Q: What is the target?

A: A GNAT family N-acetyltransferase from the Rhizobium/Agrobacterium group, possibly just one domain of it. The site is a mostly helical surface with an adjoining loop, and an 83-residue minibinder meets it with a four-stranded sheet.

Q: The target sequence is: MPIIYRRMTRDEALQSADIIVQAYAKQPWHEEWSTQNAIFRIDELTTTPMCLAVAAFDKERPIGFAFGLPHTSVMGRGIHVAEIAIRPQHQRSGIGSRLLNRLEEEARIMGYVHVWLVSRSTGGVAEYYKSNDYQQSEKLCVYSKKLT

The starting binder is: GERWSLEVRERGDYIFISLTLRLAPGADLKEARARIKEEGERIRAAMEARGDVKLLVASLDYLKRRNEFTAFFLFRLLDPRRR

In silico complex, binder last:
């Protein structure tokens, strides 16, 4: 059976939180996510107005997903890819690229003219985005502050 | 020392339940896991006995940074004409 790429419902997304846990535990992220926090992240995304949620399905089982949120900027109406994750056993098989392409196409149909995301600046992930016509920012970085 | 906490949140048609067991340094992880699993199963059974929820997610995670287990449950409220 081929992999099916389509929009995912909120229930489907909430039931797929283990994809975040599994995907971000591995190289290059090495993040210790609880299922609870993964669910909270998906709940935040799927209750945001105009959230665009797409997923890759293998026999109705989600194996990867991407969430986009509207982000208007000087470039016009844009979409921020807030999360994209694929189960480790399906990584490096072209699924990530197809999933991103589906999200971009959905966004283009909805009238968005720009897509952006935050990722690693080097390594295979960075090379992937560069080879797919993404430009790395030269002037912007991410700042964070712990509030506890 | 060892601390238990229980958090229940209802948001829209969903109920989120977190039972957390924070361990003392050097605690027996297998023993602690068994204890929180048992308590989590009792919570799940109580929720299912309501008859108006569907379980969507159940998990038991150990977070090394915090030395704690969390049994987490997500239920969706069924629509049995509650109005």
């Amino acid at each position: 059976m081929p992999i099916i790429y389509r929009r995912m419902t909120r229930d489907e997304a909430l039931q797929s939180a283990d994809i975040i846990v599994q995907a971000y535990a591995k190289q290059p992220w090495h993040e210790e996510w609880s299922t609870q926090n993964a669910i909270f992240r998906i709940d935040e995304l799927t209750t945001t107005p105009m959230c665009l949620a797409v997923a890759a399905f293998d026999k109705e089982r989600p194996i990867g997903f991407a969430f986009g949120l509207p982000h208007t900027s000087v470039m016009g109406r844009g979409i921020h890819v807030a999360e994209i994750a694929i189960r480790p056993q399906h990584q490096r098989s072209g699924i990530g690229s197809r999933l991103l392409n589906r999200l971009e196409e959905e966004a283009r149909i909805m009238g968005y003219v720009h897509v952006w995301l935050v990722s690693r600046s080097t390594g295979g992930v960075a090379e992937y985005y560069k080879s797919n016509d993404y430009q790395q920012s030269e002037k912007l970085c991410v700042y964070s502050k712990k509030l506890t | 020392g060892e601390r238990w906490s229980l958090e229940v949140r209802e948001r829209g048609d969903y109920i989120f339940i977190s039972l957390t067991l924070r361990l003392a340094p050097g605690a027996d992880l297998k023993e602690a896991r068994a204890r929180i699993k048992e308590e989590g199963e009792r919570i799940r059974a109580a929720m299912e006995a309501r008859g108006d929820v569907k379980l969507l997610v159940a998990s038991l995670d150990y977070l090394k940074r915090r030395n704690e287990f969390t049994a987490f449950f997500l239920f969706r409220l069924l629509d049995p004409r509650r109005r």

How are mutants judged?

A: Each is compared with the incumbent, the best design so far. All structures and outcomes here come from computation, not from measurement.

Q: Is changing binder leucine 63 to valine predicted to make binding more or less avid?

A: About equally avid, so the incumbent stays. Leu63 rests against target Glu32 and Ser34, while valine only grazes Ser34. Binder Lys64 also loses its backbone hydrogen bond to Glu32, and Phe16 its contact with target Phe40. These contacts appear dispensable.

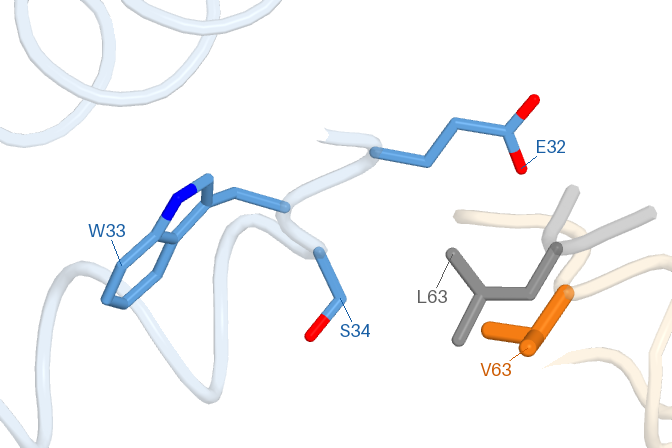
Leucine 63 to valine near Glu32, Trp33 and Ser34, with the old side chain gray, the new one orange and target residues blue. The close-ups each come from a single predicted structure, whose polar contacts are dashed; the text goes by what most predictions agree on, which may be fewer bonds.

Q: Should aspartate 61 to threonine be considered a downgrade?

A: Yes, a predicted downgrade. Asp61, on the third strand, hydrogen-bonds to the backbone and side chain of target Thr35. Threonine hardly reaches that residue, probably because it lacks the projecting carboxylate that accepts those bonds.

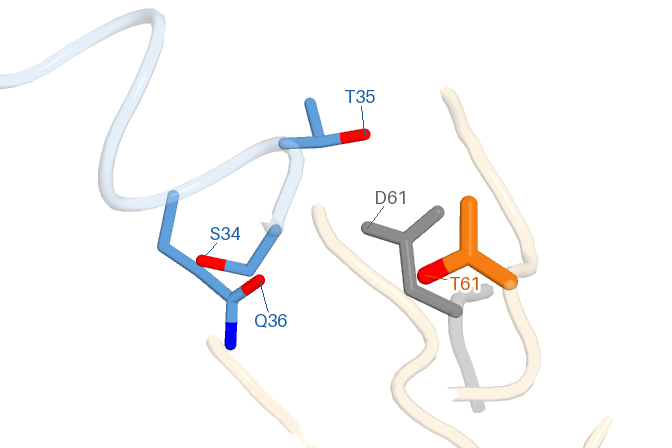
Aspartate 61 to threonine, with target Ser34, Thr35 and Gln36.

Q: Does arginine 65 to asparagine improve or worsen modelled binding?

A: Neither; it looks neutral and is not kept. This loop arginine only brushes target Glu32, so little is lost when asparagine makes no lasting contact.

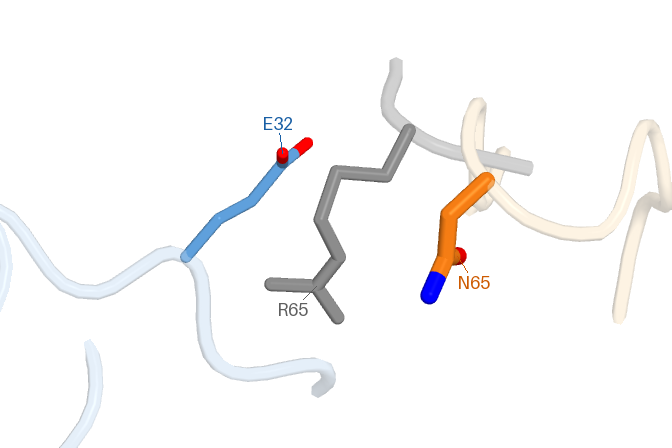
Arginine 65 to asparagine, with target Glu32.

Q: Does serine 18 to asparagine leave predicted binding better or worse?

A: About equal, so serine stays. On the second strand, either side chain hydrogen-bonds to target Gln36, and asparagine also leans against it. Binder Glu7 gains a bond to Gln36 while Val57 loses target Ile39, with no clear net benefit.

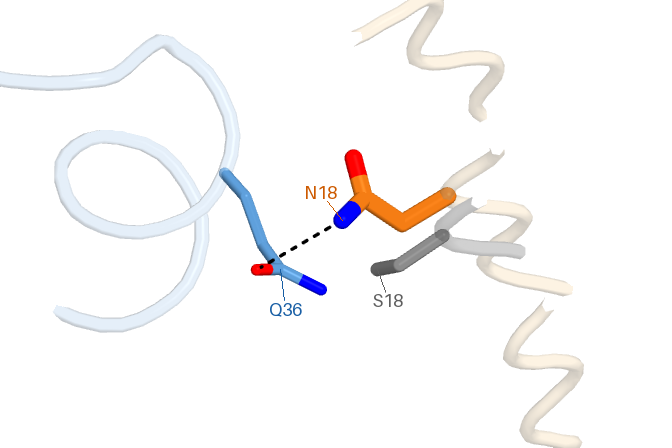
Serine 18 to asparagine, with target Gln36.

Q: Is the phenylalanine 16 to tyrosine mutant expected to bind more or less avidly?

A: Equally avidly, and the incumbent stands. Either ring covers the hydrophobic patch of target Ile39 and Phe40. The hydroxyl adds a hydrogen bond to target Asp43, which may merely replace bonds to water.

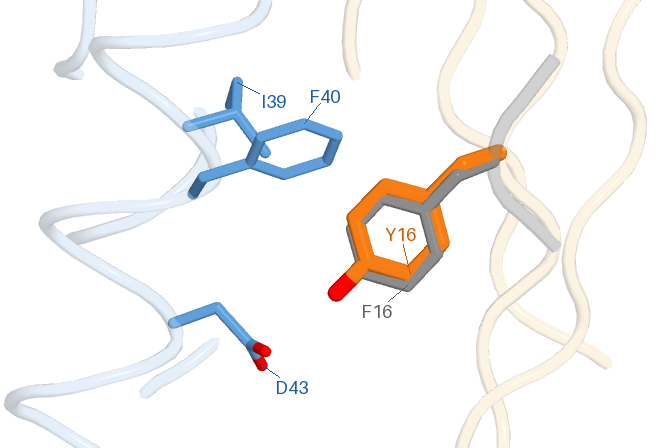
Phenylalanine 16 to tyrosine, with target Ile39, Phe40 and Asp43.

Q: Is phenylalanine 72 to tyrosine a predicted downgrade?

A: No, essentially a lateral move, and it is set aside. Phe72, on the fourth strand, lies against target Gln36, Ile39 and Phe40. Tyrosine gives up Phe40, and its hydroxyl finds no partner on the target.

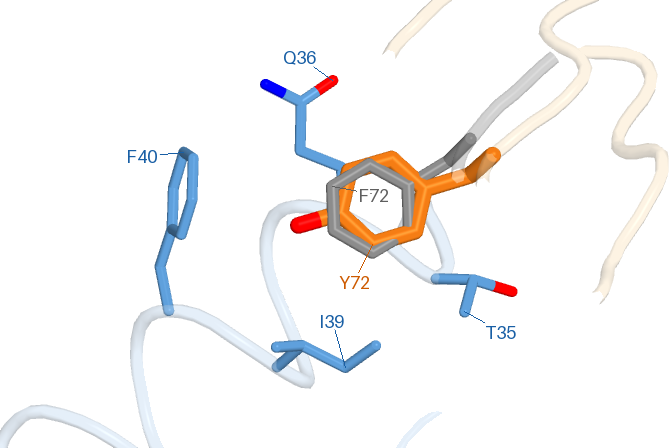
Phenylalanine 72 to tyrosine, with target Thr35, Gln36, Ile39 and Phe40.

Q: Do valine 57 to methionine, aspartate 61 to threonine and arginine 76 to leucine together improve or worsen predicted binding?

A: They worsen it greatly, and the mutant cannot be placed reliably on the target. In the incumbent, Val57 touches target Ile39, Asp61 bonds to Thr35, and Arg76 forms a salt bridge with Asp11. The threonine is unfavorable alone and leucine cannot form that bridge, but their shares of the loss are unknown.

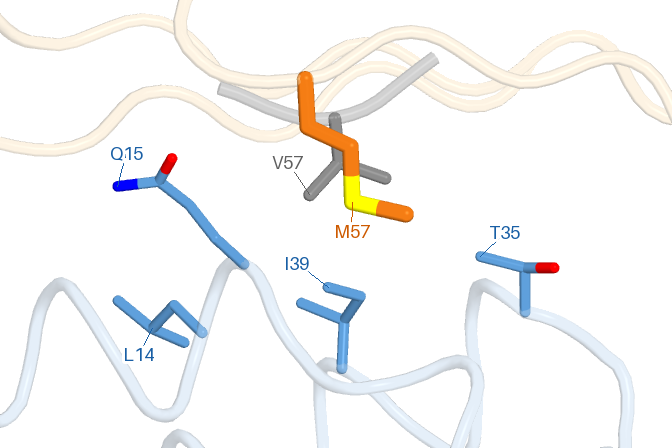
Valine 57 to methionine, with target Leu14, Gln15, Thr35 and Ile39.

Q: Does phenylalanine 72 to valine leave modelled binding better or worse?

A: Better, and this becomes the incumbent. Valine trades the ring's contacts with target Gln36, Ile39 and Phe40 for one with Thr35. Binder Phe16 now reaches Gln36, Leu56 reaches target Asp11, and Arg65 forms a salt bridge with target Glu32. A small, strand-favoring side chain may let the sheet settle better than either aromatic does.

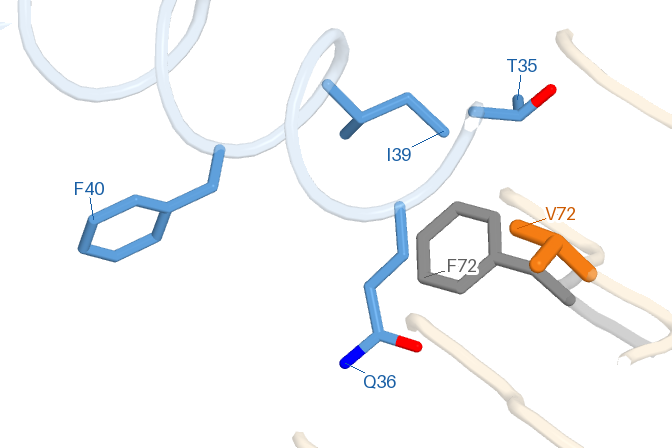
Phenylalanine 72 to valine, with target Thr35, Gln36, Ile39 and Phe40.

Q: Is tyrosine 62 to phenylalanine predicted to make binding more or less avid?

A: Equally avid, so tyrosine remains. Both rings only skim target Glu32, suggesting that the hydroxyl does little for the interface.

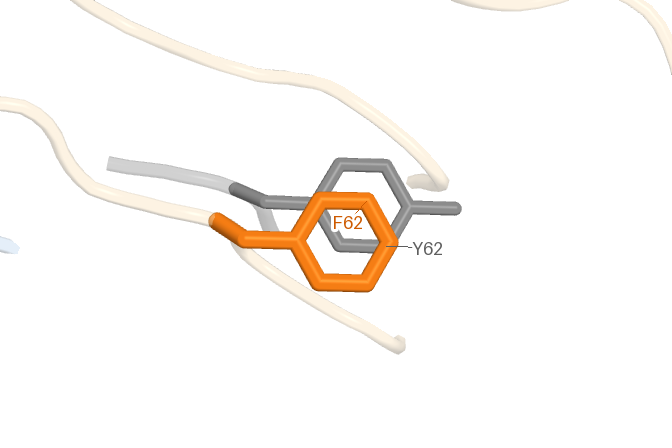
Tyrosine 62 to phenylalanine, with no target residue near enough to draw.

Q: Is the combination of leucine 56 to methionine, valine 57 to threonine and lysine 64 to proline a downgrade?

A: Yes, a severe predicted downgrade, with no trustworthy model of the complex. In the incumbent, Leu56 meets target Asp11 and Gln15, Val57 meets Ile39, and Lys64 grazes Glu32. Threonine puts a polar group at a hydrophobic contact and proline constrains the loop, but no single change can be blamed.

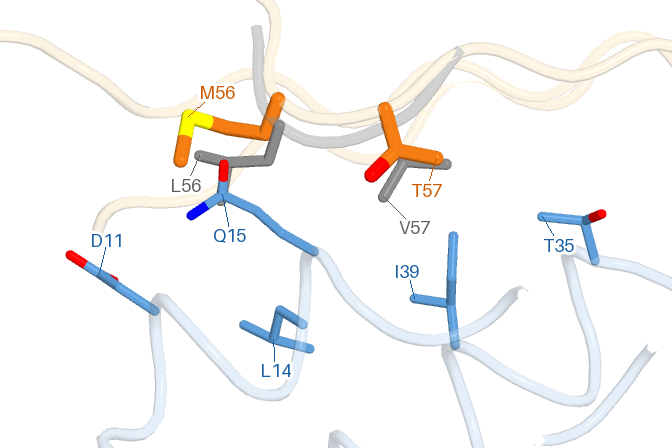
Leucine 56 to methionine and valine 57 to threonine, with target Asp11, Leu14, Gln15, Thr35 and Ile39.

Q: Does leucine 74 to phenylalanine improve or worsen predicted binding?

A: It worsens it greatly. Both side chains touch target Leu14 and Ile39 from the fourth strand, but with the ring present, binder Phe16 loses Ile39 and Arg76 no longer nestles against target Asp11. The extra bulk probably props the surfaces apart.

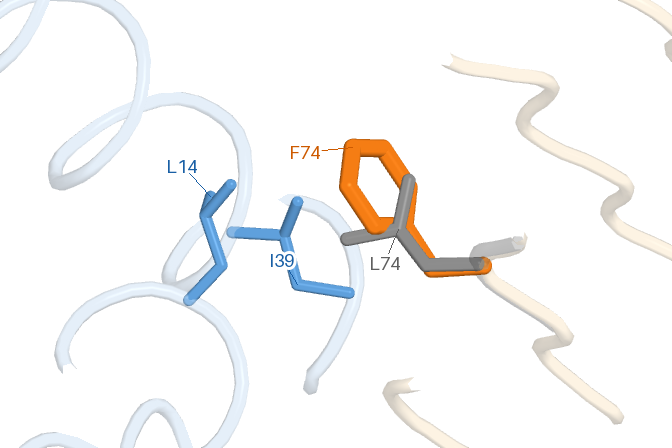
Leucine 74 to phenylalanine, with target Leu14 and Ile39.

Q: Do isoleucine 43 to valine, lysine 64 to arginine and arginine 81 to serine leave predicted binding better or worse?

A: About equal, and none is adopted here. Binder positions 43, in the helix, and 81, near the chain's end, make no lasting target contact before or after. Either residue at 64 just brushes target Glu32. Binder Arg65 loses its salt bridge at no evident cost.

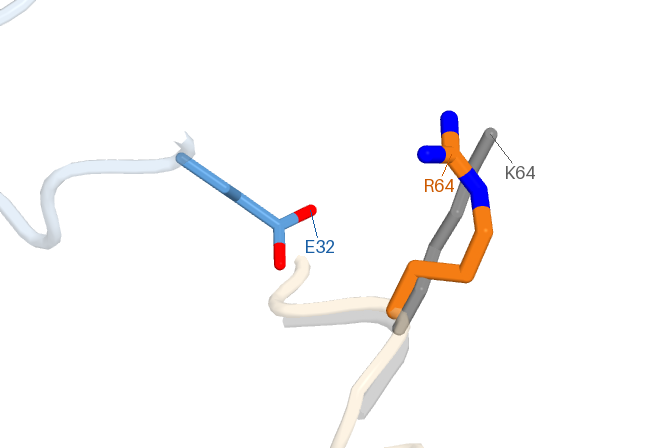
Lysine 64 to arginine, with target Glu32.

Q: Is the arginine 11 to phenylalanine mutant expected to bind more or less avidly?

A: Equally avidly, so arginine stays. Its salt bridge from the first strand to target Asp43 gives way to a ring resting against that residue. The charge pair seems replaceable.

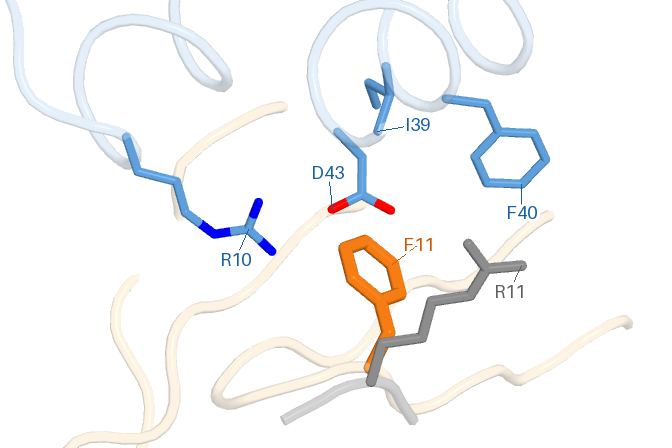
Arginine 11 to phenylalanine, with target Arg10, Ile39, Phe40 and Asp43.

Q: Should aspartate 61 to glutamate count as a downgrade?

A: No, a lateral move in the prediction, and aspartate remains. Glutamate preserves the hydrogen bonding to target Thr35 and also lies along Ser34 and Thr35. Set beside the threonine result, this suggests that the carboxylate matters more than its exact reach.

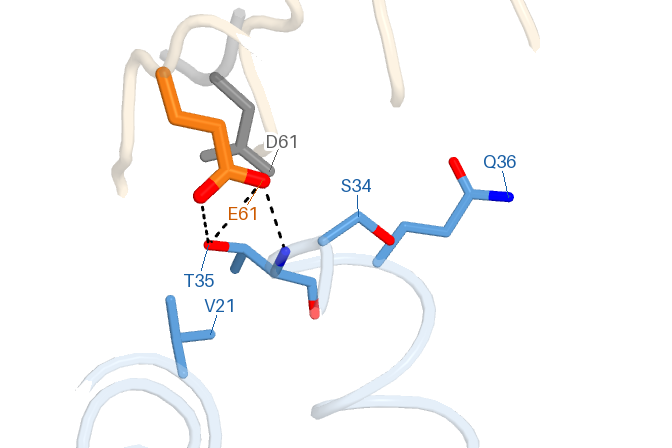
Aspartate 61 to glutamate, with target Ser34, Thr35 and Gln36.

Q: Does threonine 70 to methionine improve or worsen modelled binding?

A: It improves it, giving a new incumbent. Thr70, on the fourth strand, has no stable target contact, whereas methionine extends to target Gln36. Binder Val72 now touches Gln36 too, although Arg65 loses its salt bridge. The long, flexible side chain plausibly fills unused space.

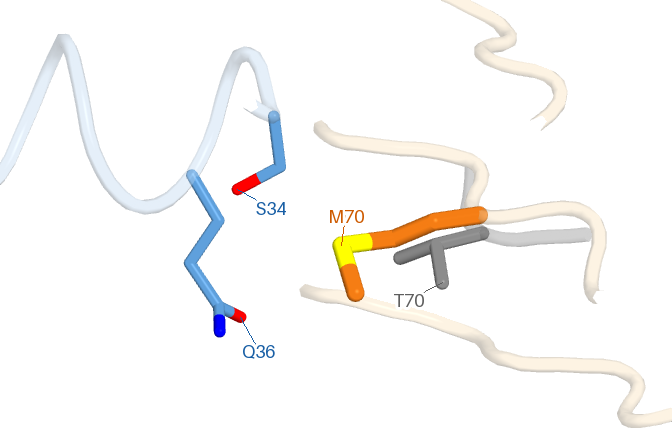
Threonine 70 to methionine, with target Ser34 and Gln36.

Q: Do tyrosine 14 to phenylalanine, serine 59 to alanine and leucine 74 to phenylalanine leave predicted binding better or worse?

A: Far worse. Position 14 still touches target Arg10 and Leu14 but loses its hydrogen bond to Asp11. Position 59 likewise touches target Thr35 without bonding to it. Phe74, again against target Leu14 and Ile39, is very damaging alone, so the cost of the missing hydroxyls is unclear.

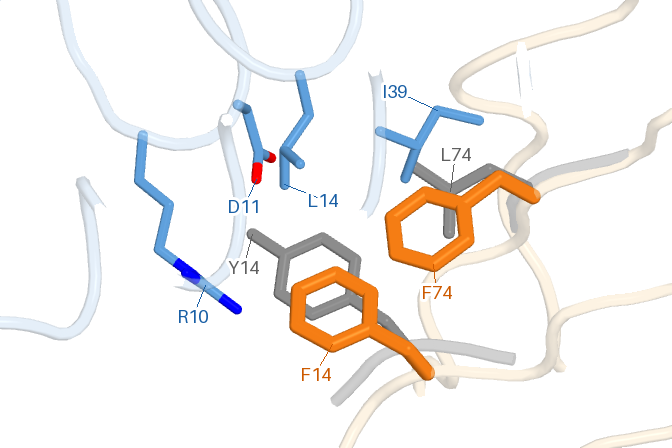
Tyrosine 14 to phenylalanine and leucine 74 to phenylalanine, with target Arg10, Asp11, Leu14 and Ile39.

Q: With serine 18 to alanine, leucine 74 to alanine and arginine 81 to serine, is binding predicted to be more or less avid?

A: More avid, and all three carry forward. Ala18 touches target Gln36 without serine's hydrogen bond, and binder Glu7 now bonds to that glutamine. Ala74 leaves target Leu14 and only grazes Ile39, while position 81 stays out of contact. Binder Arg9 gains target Phe40, and Tyr14 presses against Asp11. Less bulk may allow a closer fit, consistent with the Phe74 result, but no change is isolated.

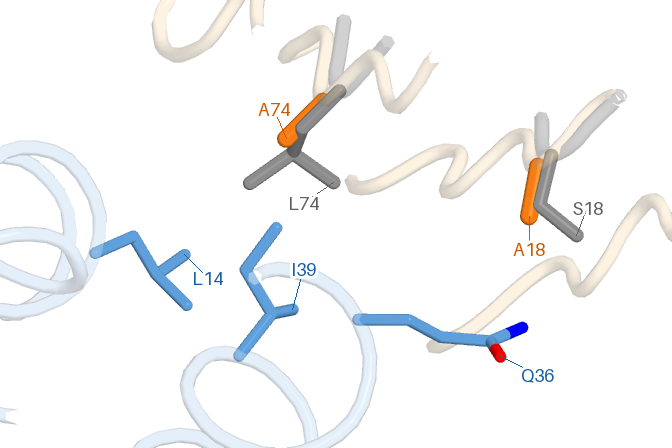
Serine 18 to alanine and leucine 74 to alanine, with target Leu14, Gln36 and Ile39.

Q: Is serine 59 to glycine a downgrade?

A: Yes, a large predicted downgrade. Ser59 touches and hydrogen-bonds to target Thr35; glycine does neither. Binder Glu7 and Ala18 also lose target Gln36, and Leu63 loses Glu32, despite new contacts elsewhere. The serine probably helps position the sheet, and glycine may also loosen the strand.

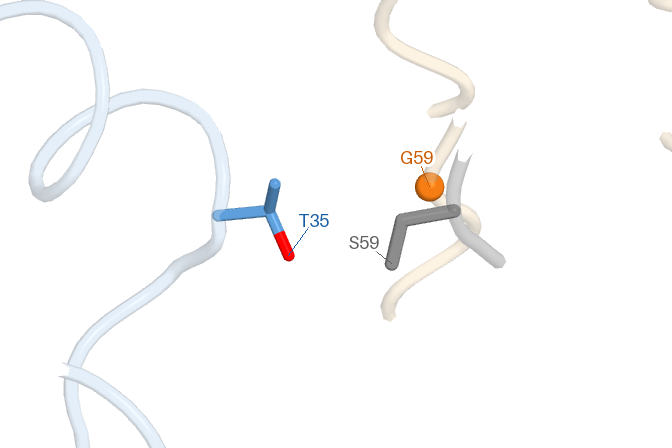
Serine 59 to glycine, with target Thr35.

Q: Which design is best overall?

A: The incumbent carrying serine 18 to alanine, threonine 70 to methionine, phenylalanine 72 to valine, leucine 74 to alanine and arginine 81 to serine. It is predicted to bind far better than the start, with a confidently modelled interface.

Its sequence is: GERWSLEVRERGDYIFIALTLRLAPGADLKEARARIKEEGERIRAAMEARGDVKLLVASLDYLKRRNEFMAVFAFRLLDPSRR

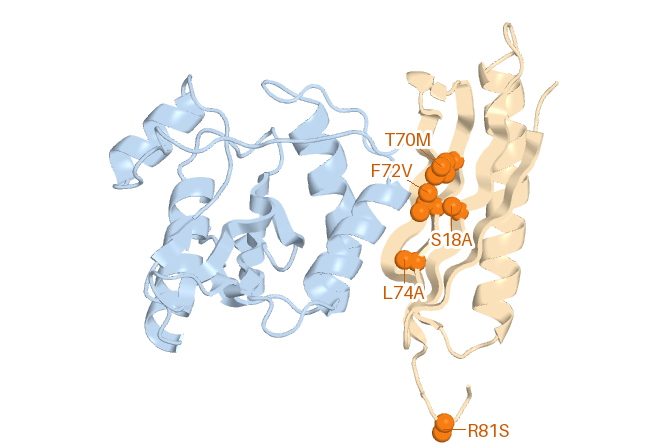
The final complex, with the target pale blue, the binder pale orange and the changed side chains as orange spheres.

Q: What does this target want from a binder?

A: The predictions favor polar partners for target Thr35: serine at binder position 59 and a carboxylate at 61. Around target Gln36, they favor methionine at 70 and a compact valine at 72. Alanines at 18 and 74 suit the site too, though the evidence comes only from a combination.

The best model also has binder Phe16 and Val57 against target Ile39, and Tyr14, Leu56 and Arg76 around target Asp11. Tyrosine serves equally at 16; the others lack individual tests. Binder positions 11 and 62 to 65 tolerate their single or neutral grouped changes, though proline at 64 remains suspect.

The predictions argue against phenylalanine at 74, glycine at 59 and threonine at 61, and prefer valine to an aromatic ring at 72. Overall, they favor avoiding bulk near target Leu14 and Ile39 while preserving the hydrogen bonds to Thr35.